Edits to a minibinder against a Microthrix TIR domain-containing protein

The target was a toll/interleukin-1 receptor (TIR) domain-containing protein from Microthrix.

Target sequence: MIEPDPTPEEPHSPLLKGFVSYAEFDIALVDRFLDLLRPRLDSAAGFRVDAWFARRHLATGHRWQEEIDRAMVESDFGLFLVSPAFLVSDYIGTEELPHFLNRDDAIILPVGLETVNLQTANLKGLEQHQIHRLRQKGKPQRQWFSECGGMNLKRFCDQLVQDMTTRFDENGLLG

Starting binder sequence: NHFLNDLRRYLKVVEDGAVKSERTKDGVVSFLENGIERGDLSPEEEAIARKIIALLIEQFAQQ

The predicted pose of the binder on its target:
């Protein structure tokens, strides 16, 4: 009697490691954004995300620098929550952005959290990256997260996950 | 060290009127007040934080 071969296990969805960068001064908007984004990432088809969020830092609060450095090196993508506070941050500008911008193996995903004048602002090396903002039918202007209300907050995050999926697929991360 | 520099630079952002969202103002004020209350800030950091708080409250009260 020949026993049937076991059914091959289905491939697991790829696990992508994300680094999430934001200015501490934006924490209220960041918390709201992440509360909306996380369920949408958790239900995304085709991949799973293990995201490392930079911990909030007060001046005398401690930060696990070694863990932050490891998270940056191990990440497949960086999610950068752009705002006036983000763009002036000494820590982000010296310790986070250069490590990602100089990598050719990491995906850079800037997100428009709080309004910035893109015509005049120093974007700290993000100038050639599209900053995610909400697209609406029939409207040429895109909305920053801080400009969204009601259902547009959810649509902002829905479109971001769609764009992330496209970027990951284009870079061969979805298999 | 980085945090003191971030406070100095953010004070400039606030002075220039770049904080447009009341949600952002409320979040910043709460964040800085919590840091002051916990005693987590150096004297210079606290002085800058109090300036930021006062400017934001004044700016949004004039609307």
């Amino acid at each position: 009697m020949i026993e049937p071969d076991p059914t091959p296990e289905e491939p697991h969805s790829p696990l992508l490691k994300g680094f999430v960068s934001y200015a501490e001064f934006d924490i209220a908007l960041v918390d709201r954004f992440l509360d909306l984004l996380r369920p949408r990432l958790d239900s995304a088809a085709g991949f799973r995300v293990d995201a490392w969020f930079a911990r909030r830092h007060l001046a005398t609060g401690h930060r696990w620098q070694e863990e932050i450095d490891r998270a940056m090196v191990e990440s497949d993508f960086g999610l950068f929550l752009v705002s006036p506070a983000f763009l002036v941050s000494d820590y982000i500008g010296t310790e986070e952005l250069p490590h990602f911008l100089n990598r050719d193996d990491a995906i850079i995903l800037p997100v428009g959290l709080e309004t910035v004048n893109l015509q005049t602002a120093n974007l700290k090396g993000l100038e050639q990256h599209q900053i995610h903002r909400l697209r609406q039918k029939g409207k040429p202007q895109r909305q920053w997260f801080s400009e969204c209300g009601g259902m547009n907050l959810k649509r902002f995050c829905d479109q971001l996950v769609q764009d992330m999926t496209t970027r990951f697929d284009e870079n061969g991360l979805l298999g | 060290n980085h945090f003191l520099n971030d406070l100095r630079r953010y004070l400039k952002v606030v002075e220039d009127g770049a904080v447009k969202s009341e949600r952002t103002k409320d979040g910043v004020v709460s964040f800085l007040e919590n840091g002051i209350e916990r005693g987590d800030l150096s004297p210079e950091e606290e002085a800058i934080a109090r300036k930021i708080i006062a400017l934001l409250i004044e700016q949004f009260a004039q609307q």

All structures and effects described here were predicted by computation and judged at the binding interface, not measured.

Step 1. Val13Gln, in the binder's first helix, was predicted to weaken binding greatly. Valine had rested against target Val88, whereas glutamine left that residue to touch target Pro84 and hydrogen-bond to its backbone. The new bond was apparently a poor exchange for a compact hydrophobic contact. The starting design remained the template, the best design so far and the basis for the next edit.

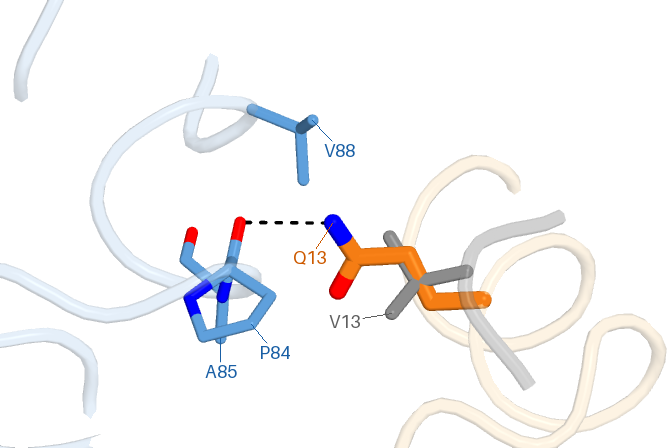
Val13Gln, with the old side chain in gray, the new one in orange, and target Pro84, Ala85 and Val88 in blue. Only one of the repeated predictions is pictured each time, with dashes for its possible hydrogen bonds; the description keeps to bonds found in a majority of the models.

Step 2. With Asn5Arg, also in the first helix, predicted binding was essentially unchanged. Asparagine had hydrogen-bonded to target Asp90, and arginine formed a salt bridge with the same residue. One polar pairing seemed to serve as well as the other, and the template kept Asn5.

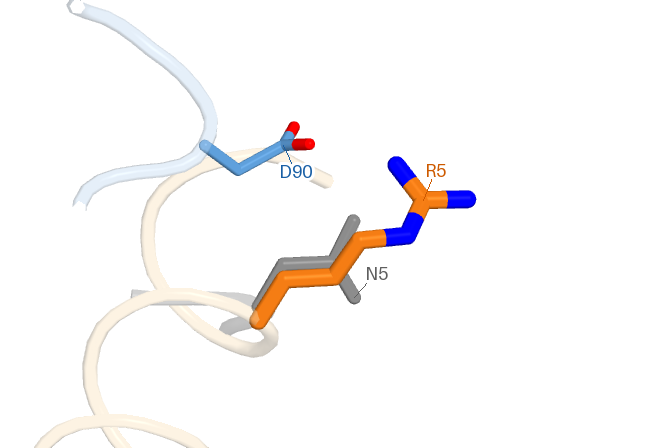
Asn5Arg beside target Asp90.

Step 3. Phe3Arg, near the binder's N-terminus, scored level with the template. The phenylalanine ring had touched target Phe25 and Leu58. Arginine lost Phe25 but stayed against Leu58 and hydrogen-bonded to its backbone, which may have offset the missing aromatic contact. The edit was not kept.

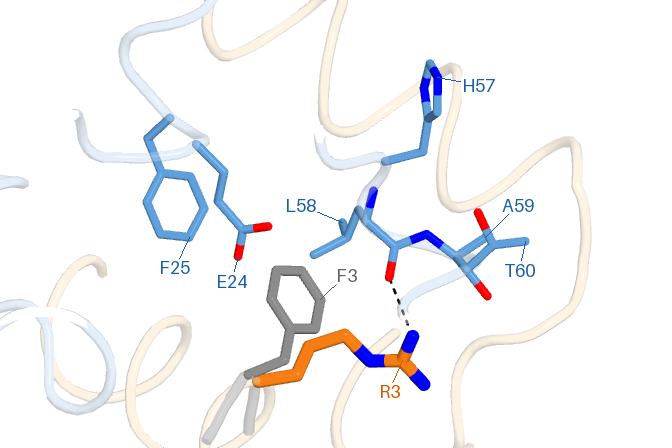
Phe3Arg with target Phe25, His57, Leu58 and Ala59.

Step 4. Asp40Glu, in the loop after the binder's second helix, made no appreciable difference to the ranking. Aspartate had only grazed target Leu58, Ala59 and Thr60. The longer glutamate reached Leu58 more fully, while binder His2 lost some contact with target Glu95. These small shifts brought no net gain, so Asp40 stayed.

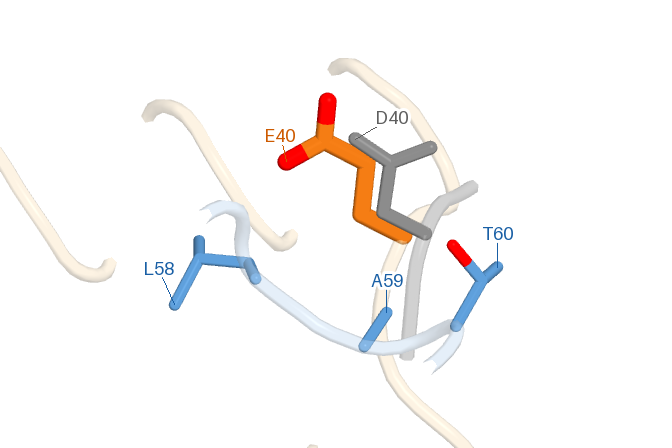
Asp40Glu near target Leu58, Ala59 and Thr60.

Step 5. Phe3Ala was predicted to diminish binding. Like arginine in step 3, alanine kept the contact with target Leu58 and lost that with Phe25, but its methyl group offered no hydrogen bond in return. The comparison suggested that this position needed either aromatic bulk or a compensating polar interaction. The template retained Phe3.

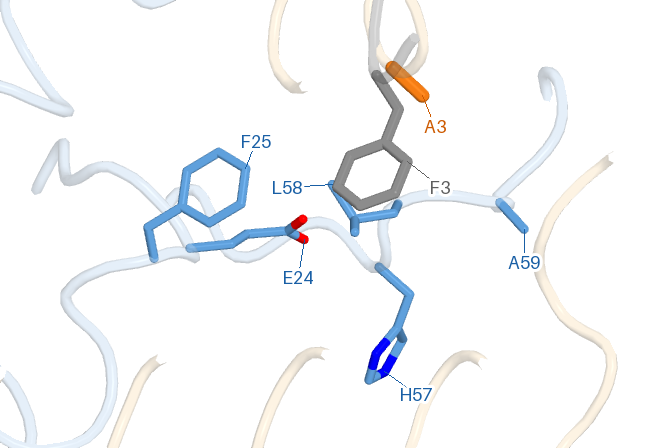
Phe3Ala with target Phe25, Leu58 and Ala59.

Step 6. The Val13Asp variant ranked far lower than the template and was discarded. It could not be placed reliably on the target, so no new contacts could be assigned. Because valine had lain against target Val88, a plausible cause was the cost of bringing a carboxylate onto a nonpolar surface, consistent with the response to glutamine in step 1.

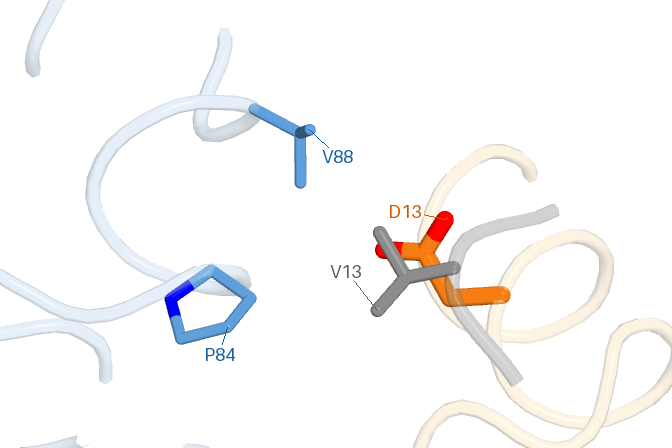
Val13Asp near target Pro84 and Val88.

Step 7. Arg9Asn, in the first helix, was predicted to strengthen binding. Arginine had formed a salt bridge with target Asp90 but had also brought its positive charge close to target Lys124. Asparagine gave up both, while preserving the contact with target Val88 and the hydrogen bond to its backbone. Binder Val13 also came into contact with target Pro84. Relief of charge repulsion, perhaps helped by the fit of a shorter side chain, may have outweighed the salt bridge. This variant became the template.

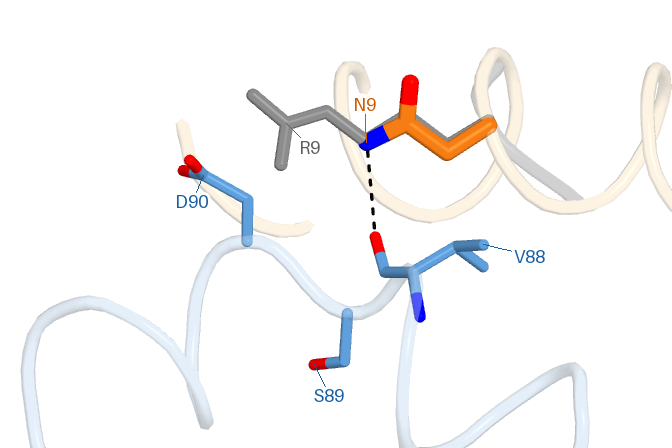
Arg9Asn with target Val88, Ser89 and Asp90.

Step 8. Thr24Ala and Gly35Glu, made together in the second helix, gave a design that scored above the template. At position 24, a hydrogen bond to target Glu114 gave way to a simple contact with that residue. Position 35 stayed peripheral, glycine having brushed target Leu58 and glutamate now brushing Ala59. Elsewhere, binder Phe3 gained contacts with target Phe25 and Ala59, and binder Phe31 with target Ile27, while contacts with target Pro84 and Ala28 were lost.

The binder may have settled more favorably around its aromatic residues, and both new side chains suit a helix better than those they replaced. Neither edit could be credited alone, and both were carried forward.

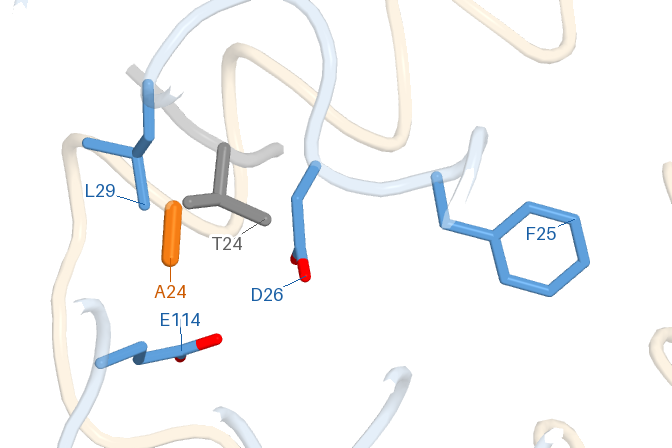
Thr24Ala with target Phe25, Asp26, Leu29 and Glu114.

Step 9. Arg23Ala, at the start of the second helix, left predicted binding about where it was. Arginine had leaned on target Leu29 while lying near the like-charged target Arg32, and alanine scarcely reached either. Lost packing and reduced repulsion may have cancelled out. Arg23 remained in the template.

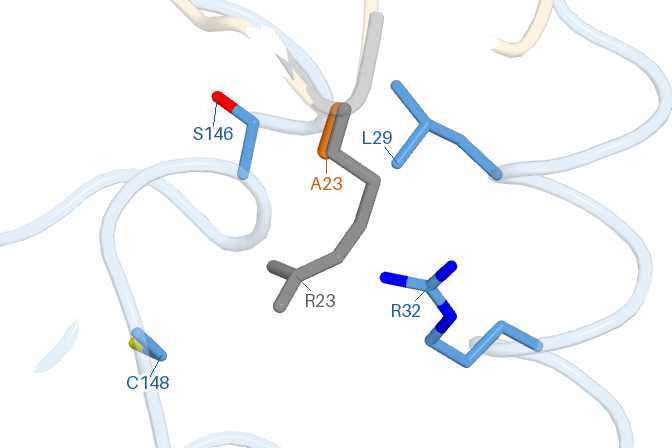
Arg23Ala near target Leu29, Arg32 and Ser146.

Step 10. Ser21Thr, in the loop between the first two helices, ranked alongside the template. Serine had made only glancing contact with target Glu114 and Ser146. Threonine sat against both and hydrogen-bonded to Glu114, and binder Arg23 gained a hydrogen bond to the backbone of target Ser146. The contacts did not explain why these additions brought no benefit, and the edit was not adopted.

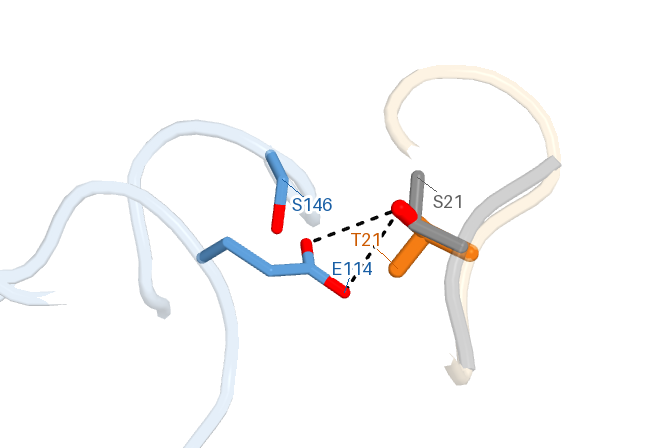
Ser21Thr beside target Glu114 and Ser146.

Step 11. A design carrying Tyr10Phe in the first helix was expected to be a weaker binder. Both rings lay against target Phe25 and Ala85, and the tyrosine hydroxyl had shown no hydrogen bond to the target. The result pointed to some value in that hydroxyl, but the contacts did not reveal its role. Tyr10 was retained.

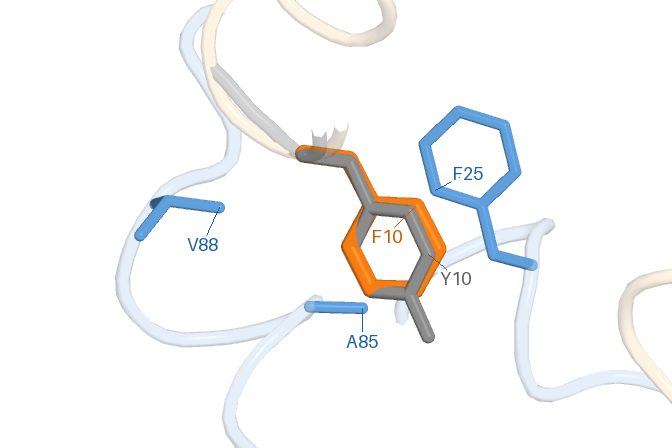
Tyr10Phe with target Phe25, Ala85 and Val88.

Step 12. Asp6Val, in the first helix, was predicted to diminish binding sharply. Although close to the negative charge of target Asp90, the aspartate had hydrogen-bonded to target Ser89 and to the backbone of Asp90 and Tyr91. Valine could make none of these bonds and touched target Phe25 instead. Binder His2 and Asn5 also lost their hydrogen bonds to Asp90, suggesting that Asp6 held this end of the helix in position. The template was unchanged.

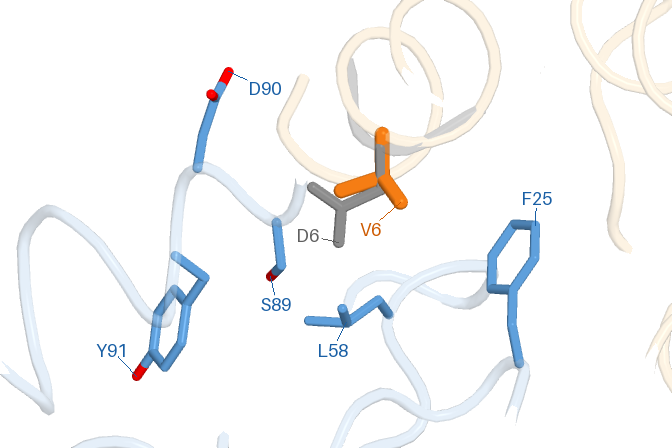
Asp6Val with target Phe25, Ser89, Asp90 and Tyr91.

Step 13. Leu41Phe, in the loop after the second helix, scored below the template and was dropped. Leucine had been at the edge of contact with target Ala59, and phenylalanine found no consistent partner on the target. The neighboring binder Asp40 lost its contact with target Thr60. The larger ring may have disturbed the loop, although the contacts alone gave no firm explanation.

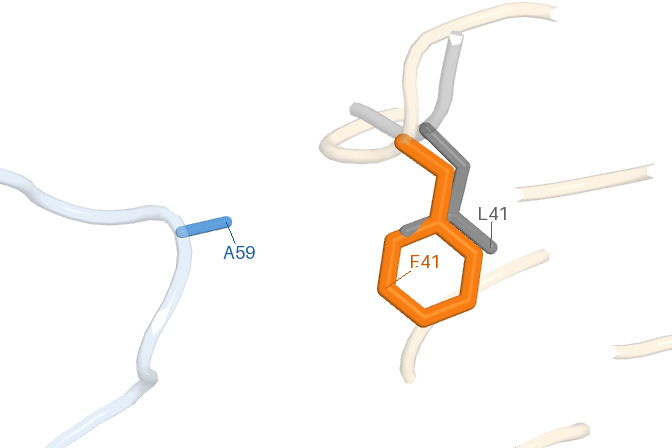
Leu41Phe near target Ala59.

Step 14. Val28Ala, in the second helix, was predicted to boost binding. Both side chains touched target Phe25, but with alanine a backbone-to-backbone hydrogen bond to that residue also formed. Removing the branched side chain probably let the main chains approach more closely. Binder Val13 and Ala18 regained contact with target Pro84, while binder Phe3, Ala24 and Phe31 drew away from target Phe25, Glu114 and Ile27, respectively. The variant became the new template.

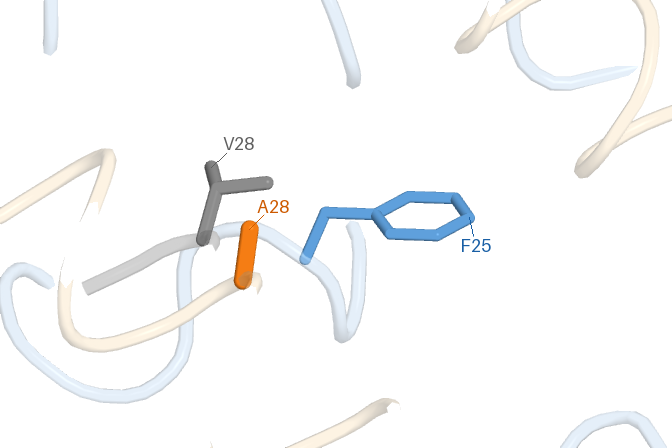
Val28Ala against target Phe25.

Step 15. Ala24Leu neither raised nor lowered the ranking appreciably. Alanine now only skimmed target Phe25, Leu29 and Glu114, whereas leucine fitted against Asp26, Leu29 and Glu114. Binder Lys20 and Ser21 lost their hydrogen bonds to Glu114, although Lys20 found a new partner in target Thr115. The added packing appeared to balance the rearrangement of the loop, and Ala24 was kept.

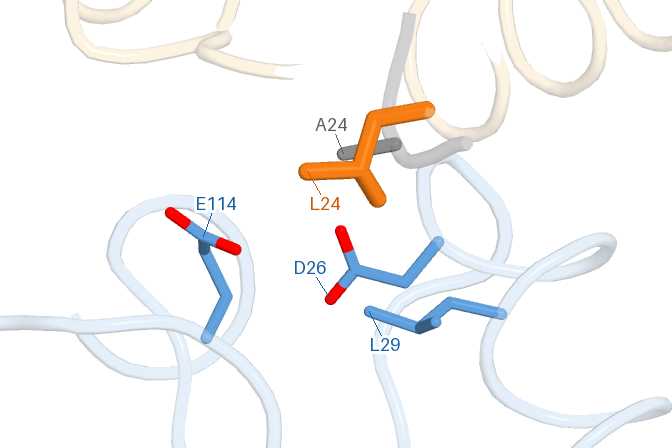
Ala24Leu with target Asp26, Leu29 and Glu114.

Step 16. With Ala24Arg, the design was expected to be a much weaker binder. Arginine reached further than alanine, touching target Leu29 and forming a salt bridge with Glu114, while binder Lys20 and Ser21 again lost their hydrogen bonds to Glu114. Leucine had caused the same loss without penalty, so this could not be the whole explanation. The absence of a replacement bond to target Thr115, or the cost of confining a long, charged side chain beside Leu29, may have made the difference. The edit was not kept.

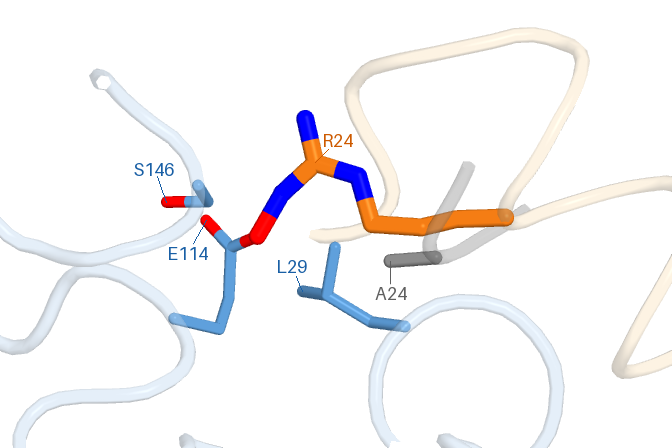
Ala24Arg with target Leu29, Glu114 and Ser146.

The best design overall was the template from step 14, carrying Arg9Asn, Thr24Ala, Val28Ala and Gly35Glu. It ranked far higher than the starting design, and its interface was predicted with confidence.

Final binder sequence: NHFLNDLRNYLKVVEDGAVKSERAKDGAVSFLENEIERGDLSPEEEAIARKIIALLIEQFAQQ

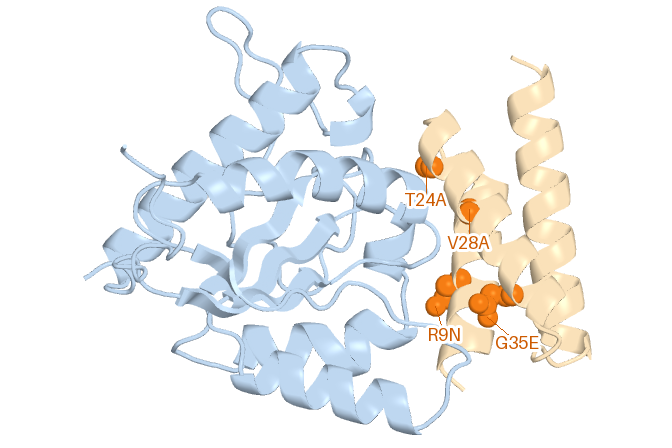
The final complex, with the target in pale blue, the binder in pale orange, and side chains that differ from the start as orange spheres.

Against this target, the predictions favored a hydrophobic patch flanked by well-placed hydrogen bonds. Target Phe25 was central, contacted in the final design by binder Leu7, Tyr10, Ala28, Phe31 and Leu32. There, a small side chain was preferred at position 28, and tyrosine was preferred to phenylalanine at position 10. Position 13 called for a nonpolar residue such as valine against target Pro84 and Val88. Position 3, beside target Leu58, accepted an aromatic ring or a hydrogen-bonding arginine.

Around target Val88 to Tyr91, the predictions favored polar side chains. Binder Asp6 appeared to be the anchor, with His2 and Asn5 bonding to target Asp90 and a neutral Asn9 bonding to the backbone of target Val88. Binder Lys20 and Ser21 supplied hydrogen bonds to target Glu114, and Glu35 and Arg38 to target His57. Alanine and leucine served about equally at position 24.

The choices to avoid, by these predictions, were glutamine or aspartate at position 13, valine in place of Asp6, alanine at position 3, phenylalanine at position 41, and arginine at positions 9 and 24. An available salt bridge was not in itself a reason to choose a residue, since the favored designs relied on close packing and hydrogen bonds, often to the target's backbone.